Biochemist: The target is acylphosphatase from Lactobacillales: MKNYKIIVFGTVQGVGFRYTTKAIADNMGIKGIVRNQSDGTVYIEAQGNSLLLSQFISSIKAPKNPFAKVTKIDVSEIPVKTYNDFSVTY

The starting minibinder is: GRAAKRHVRRIAFKVYGKIEAMKDEKEAQKLFLNFLYYVLDNAEAMFPDDPEGKEKTLGLAEEFVAKVKTMTKEEILKGLEQLLALIQ

The two are predicted to dock like this:
């Protein structure tokens, strides 16, 4: 069980990327949050086993969303938390 | 506001034309789903001072997300028309 803080750069706000991310997480059983940040990036906390998290990161790098484009992802480990689901937050 | 609605309408017209030309209903469903996500992401910007319009648009978009995998191409095109009517 690991928890990652992920910062996503690119054309990622106002294009449905947070909802695309939630759909990927829900399908994989990954829990956490996704939200927009004031600097134009998307902030993610994703918690699951290491293999699923690696697959999750690969999936959000190349989202099947024609309106979004990811140019850079920063990943760092954070402490495990309690999540009930994967939710789009503010 | 007005500018955000105009932008989303422009995308909706492009999506409509693409889906109308598609023969594969699964491809139409995928593009429609991504457009629905686009609408959800822009609802606040489209309706900053109109909570009723925002709620109607969000509710309809969420309804379509829930049933998109069972929608025919004809139903998807009609759904796009319904969303366009709300964001005029």
């Amino acid at each position: 069980m690991k928890n990652y803080k992920i910062i996503v750069f690119g054309t990622v706000q106002g294009v449905g990327f947070r909802y695309t991310t939630k759909a990927i997480a829900d399908n994989m059983g990954i829990k956490g949050i996704v939200r927009n940040q004031s600097d134009g990036t998307v902030y993610i906390e994703a918690q699951g086993n290491s293999l699923l998290l690696s697959q999750f990161i690969s999936s959000i790098k190349a989202p099947k969303n024609p309106f979004a484009k990811v140019t850079k992802i920063d990943v760092s480990e954070i402490p495990v938390k309690t999540y009930n689901d994967f939710s789009v937050t503010y | 506001g007005r500018a955000a609605k105009r932008h989303v309408r422009r995308i909706a017209f492009k999506v409509y034309g693409k889906i109308e030309a598609m023969k594969d209903e699964k491809e139409a469903q995928k593009l429609f789903l991504n457009f629905l996500y686009y609408v959800l992401d822009n609802a606040e910007a489209m309706f900053p001072d109109d909570p009723e319009g925002k709620e109607k648009t969000l509710g309809l978009a969420e309804e379509f997300v829930a049933k998109v995998k069972t929608m025919t191409k004809e139903e998807i095109l009609k759904g796009l028309e319904q969303l366009l009517a709300l964001i005029q």

Structural biologist: Every structure and outcome here is a prediction, with no binding measurements behind it.

Biochemist: What does the binder mutation Y38D do?

Structural biologist: The modelled interaction gets much weaker. Y38, on the binder's second helix, rests against target V15 and F67, and with aspartate the binder has no reliable placement. A charge is probably costly beside those nonpolar side chains. The starting design remains the current lead.

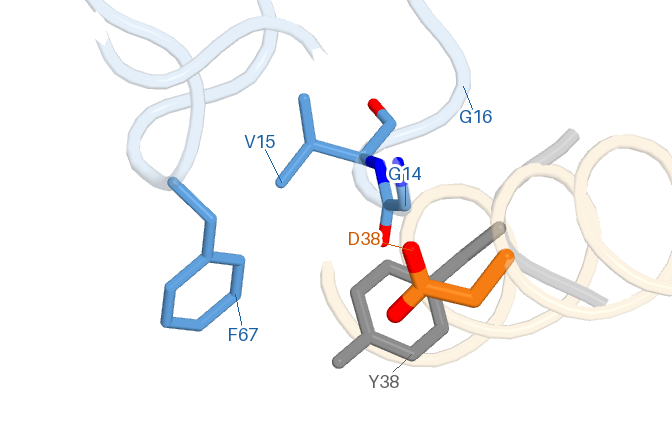
Y38D beside target V15 and F67, with the old side chain gray, the new one orange and target residues blue. In every panel, a dashed line is a polar contact in that particular model; only those that persist from model to model count as bonds in the text.

Biochemist: What about V15L, on the binder's first helix?

Structural biologist: It ranks far worse and is dropped. Binder V15 only grazes target F67, yet leucine leaves the complex uncertain. The longer side chain may crowd its surroundings, but so light a contact doesn't explain the loss.

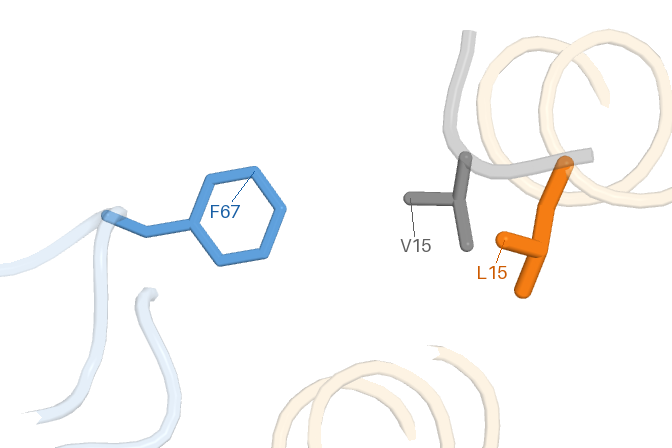
Binder mutation V15L with target F67.

Biochemist: How do L31Y and L40E fare together on the second helix?

Structural biologist: They bring a large predicted loss, so neither is kept. Binder L31 brushes target P66 and F67, while L40 lies against target Y19. The candidate has no dependable binding geometry. Either added bulk at 31 or a charge beside the Y19 ring could be responsible.

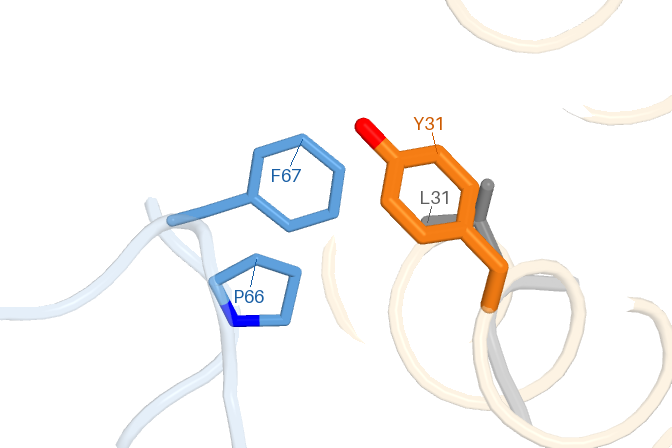
L31Y with target P66 and F67.

Biochemist: And L40M with L58F?

Structural biologist: That candidate ranks better and becomes the current lead. M40 keeps leucine's contact with target Y19. On the binder's third helix, L58 makes no consistent target contact, whereas F58 reaches Y19 too. A flexible methionine and an aromatic ring plausibly cover that tyrosine more fully, though this comparison can't divide the credit.

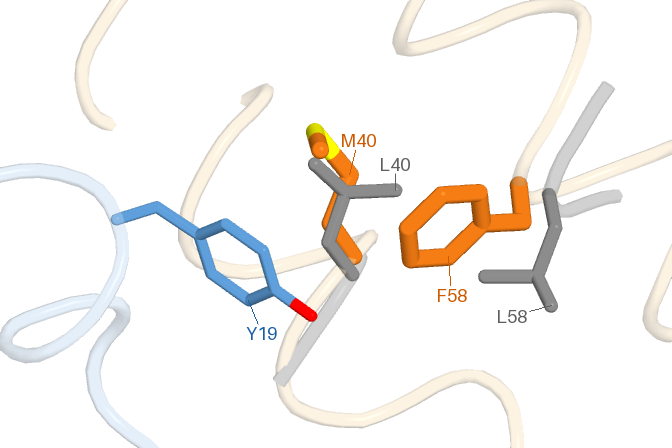
L40M and L58F with target Y19.

Biochemist: From that design, what does M40V do?

Structural biologist: By the model, it is far less likely to bind, so M40 stays. Both residues touch target Y19, so the contacts alone don't account for the difference. Valine is shorter and branches next to the backbone, which may give a poorer fit to the ring and a less stable helix.

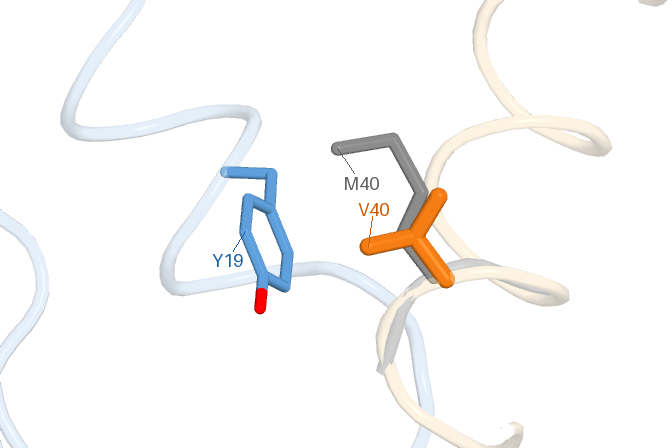
M40V with target Y19.

Biochemist: What happens with N34D and N42S, both on the second helix?

Structural biologist: The modelled interaction gets weaker, and both are set aside. Binder N34 hydrogen-bonds to the backbone of target K64 and sits against N65, P66 and F67. D34 retains only P66 and F67. Binder N42 hydrogen-bonds to the backbone of target G14, which the shorter S42 hardly reaches. Binder K30 picks up a bond to the K64 backbone, but binder V15 loses the contact it makes with F67 in the current lead. Losing either amide could matter.

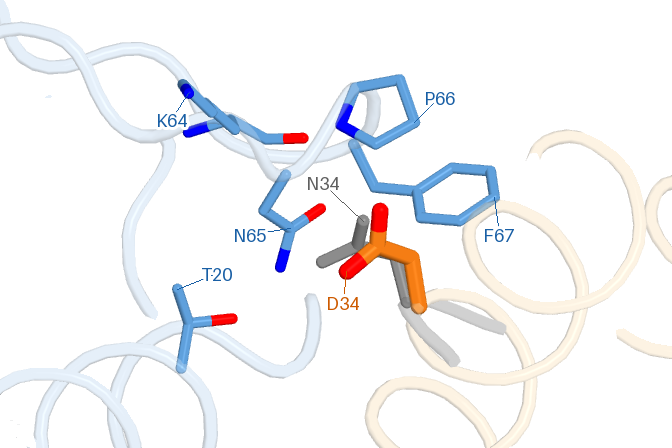
N34D with target K64, N65, P66 and F67.

Biochemist: How about Y38I with D41T?

Structural biologist: The pair ranks far worse and isn't kept, with no trustworthy complex emerging. Besides changing the residue facing target V15 and F67, it removes a well-connected aspartate from the second helix. D41 hydrogen-bonds to the backbone of target G14, V15 and G16, touches Y19 and forms a salt bridge with R18. Neutral threonine probably can't replace that network, though isoleucine's own effect is unknown.

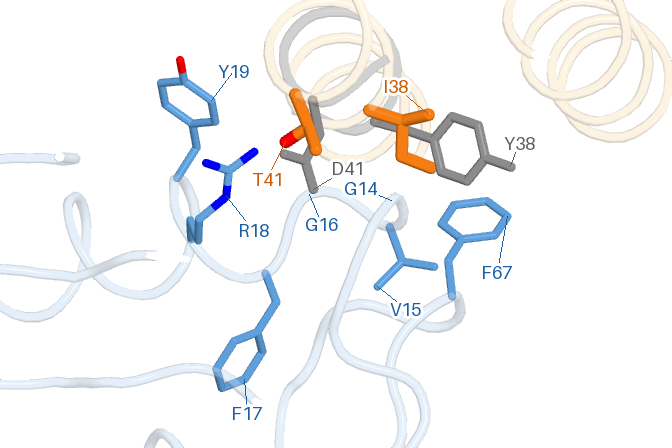
D41T and Y38I with target G14, V15, G16, R18, Y19 and F67.

Biochemist: What does Y37N give?

Structural biologist: A large predicted loss, so Y37 stays. This second-helix tyrosine lies across target G16, Y19 and T20, where a loop meets a helix. With asparagine, the binder's position becomes uncertain. A small polar amide presumably can't cover the surface that a broad ring does.

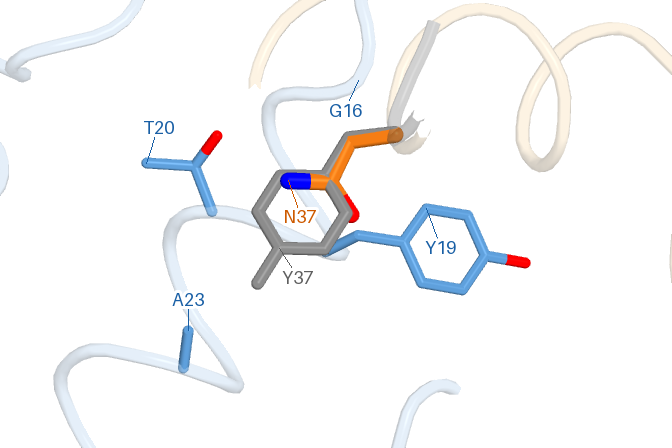
Y37N laid onto the earlier design's pose, with target G16, Y19, T20 and A23.

Biochemist: And F58I, on the third helix?

Structural biologist: It ranks worse, and F58 is retained. Isoleucine doesn't sustain phenylalanine's contact with target Y19, and binder V15 also loses its packing against target F67. Since neither leucine nor isoleucine engages the target consistently from here, the ring's longer reach seems useful.

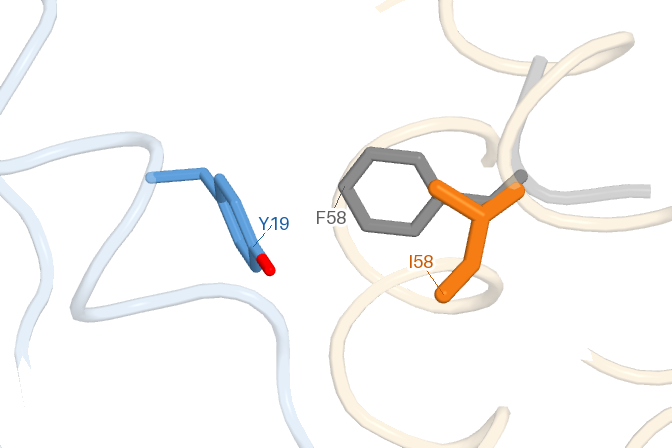
F58I with target Y19.

Biochemist: What if Y37F comes with D41P?

Structural biologist: The modelled interaction gets much weaker, so the current lead stands. No convincing arrangement of the two chains appears. F37 keeps the ring that faces target G16, Y19 and T20, dropping only the hydroxyl. Proline removes the carboxylate that engages the target's G14 loop and R18, and it can distort a helix. That makes D41P the likelier cause, but the pair doesn't establish it.

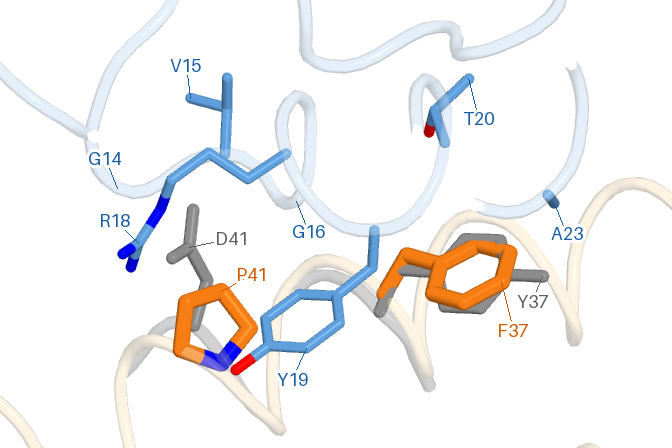
D41P and Y37F laid onto the earlier design's pose, with target G14, V15, G16, R18, Y19 and T20.

Biochemist: How does N34I compare?

Structural biologist: It is far less likely to bind, by the model, and is dropped. Isoleucine still meets target N65, P66 and F67 but can't make asparagine's hydrogen bond to the K64 backbone. Binder V15 also loses its packing with target F67, and binder Y37 with target G16. Isoleucine seems to give up K64 without a compensating fit.

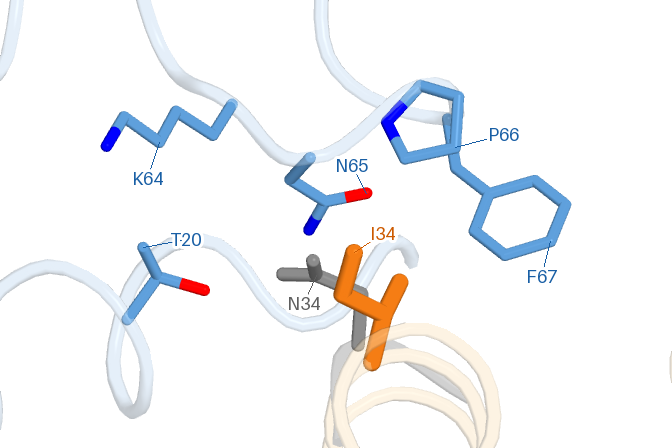
N34I with target K64, N65, P66 and F67.

Biochemist: What about Y38N?

Structural biologist: That ranks far worse and isn't carried forward. N38 keeps tyrosine's contact with target V15 but loses F67. A new backbone hydrogen bond between binder D41 and target R18 doesn't make up the difference. As with aspartate, a small polar group appears poorly matched to this nonpolar patch.

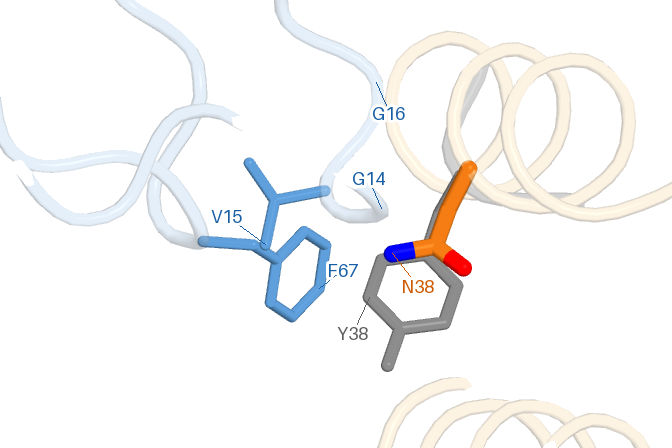
Y38N with target G14, V15, G16 and F67.

Biochemist: And N34F?

Structural biologist: The modelled interaction gets stronger, and F34 joins M40 and F58 in the current lead. The hydrogen bond to target K64 goes, but the ring lies along K64, N65, P66 and F67. Unlike isoleucine, it stays in touch with that whole stretch, which suggests that broad packing can outweigh the lost bond.

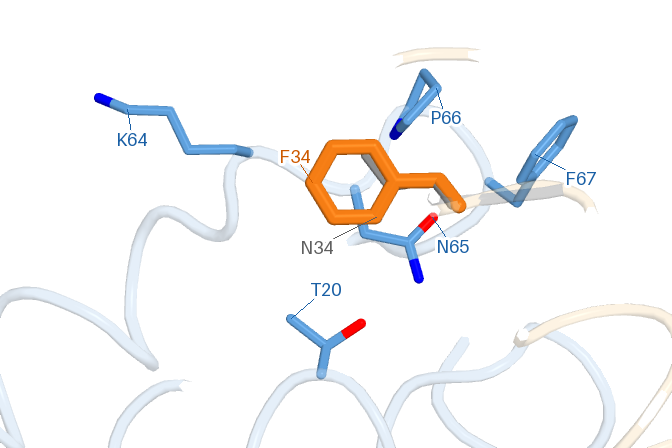
N34F with target K64, N65, P66 and F67.

Biochemist: What comes of combining F34E and M40V?

Structural biologist: A large predicted loss, and neither is kept. The candidate puts a charge in place of the ring along target K64 to F67, shortens the side chain facing target Y19, and can't be placed with confidence. M40V already ranks far worse alone in the earlier design, so glutamate's share is unclear.

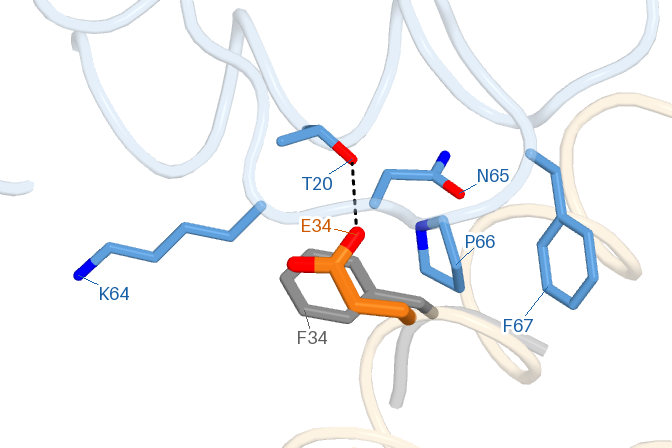
F34E with target K64, N65, P66 and F67.

Biochemist: How does Y38V fare?

Structural biologist: It ranks far better and becomes the current lead. Valine touches target V15 and F67, just as tyrosine does. Elsewhere, H7 on the binder's first helix gains a hydrogen bond to the backbone of target G14, and binder D41 gains a backbone hydrogen bond with target R18. A compact side chain may let the helices settle more snugly, and valine, unlike aspartate or asparagine, keeps the patch nonpolar.

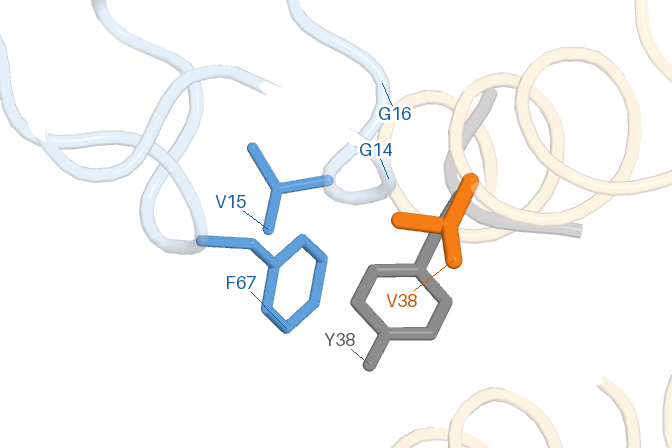
Y38V with target G14, V15, G16 and F67.

Biochemist: What about Y37N with V38S?

Structural biologist: The model makes binding far less likely, so both are dropped. The ring over target G16, Y19 and T20 is gone, a hydroxyl replaces nonpolar surface facing target V15 and F67, and no clear bound position remains. Y37N alone already gives a large predicted loss, so serine can't be judged separately.

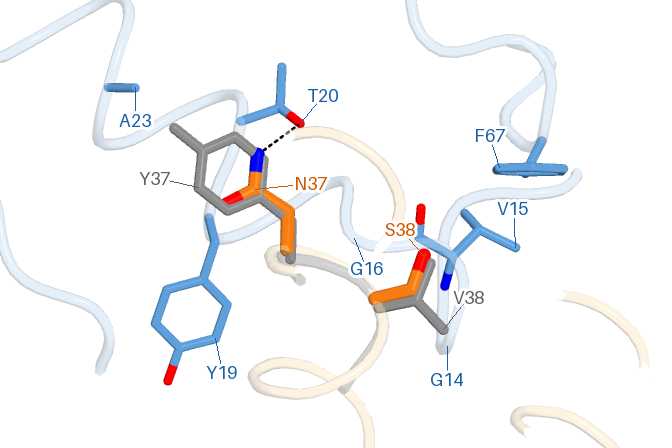
Y37N and V38S with target V15, G16, Y19, T20 and F67.

Biochemist: Which candidate ranks best overall?

Structural biologist: The one carrying N34F, Y38V, L40M and L58F, which ranks far better than the start and has a confidently predicted interface: GRAAKRHVRRIAFKVYGKIEAMKDEKEAQKLFLFFLYVVMDNAEAMFPDDPEGKEKTFGLAEEFVAKVKTMTKEEILKGLEQLLALIQ

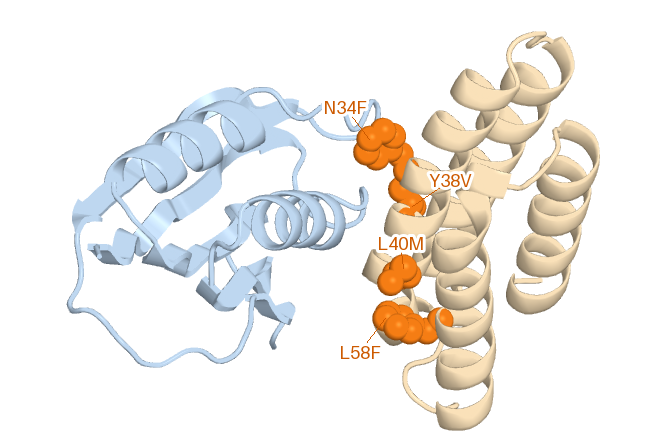
The whole final complex, with the target pale blue, the binder pale orange and side chains that differ from the start as orange spheres.

Biochemist: So what does this target want from a binder?

Structural biologist: The predictions favor a polar anchor surrounded by well-fitted nonpolar side chains, mostly on the binder's second helix. The anchor is D41, which engages the target backbone from G14 to G16 and the charge of R18, while binder N42 and H7 also bond to G14. The case for these residues rests mainly on contacts, since none is changed alone.

Around target Y19, the model prefers the broad ring of Y37, a long nonpolar residue such as M40, and the reach of F58. Around target F67, it prefers an aromatic F34 along the K64 to F67 loop and a compact, nonpolar V38, with binder I11, V15 and L31 adding contact.

The predictions argue against aspartate or asparagine at binder position 38, asparagine at 37, leucine at 15 and, less directly, removing the carboxylate at 41. Shape counts as well as hydrophobicity: side chains that branch next to the backbone rank worse at 34, 40 and 58, yet valine gives a large predicted gain at 38.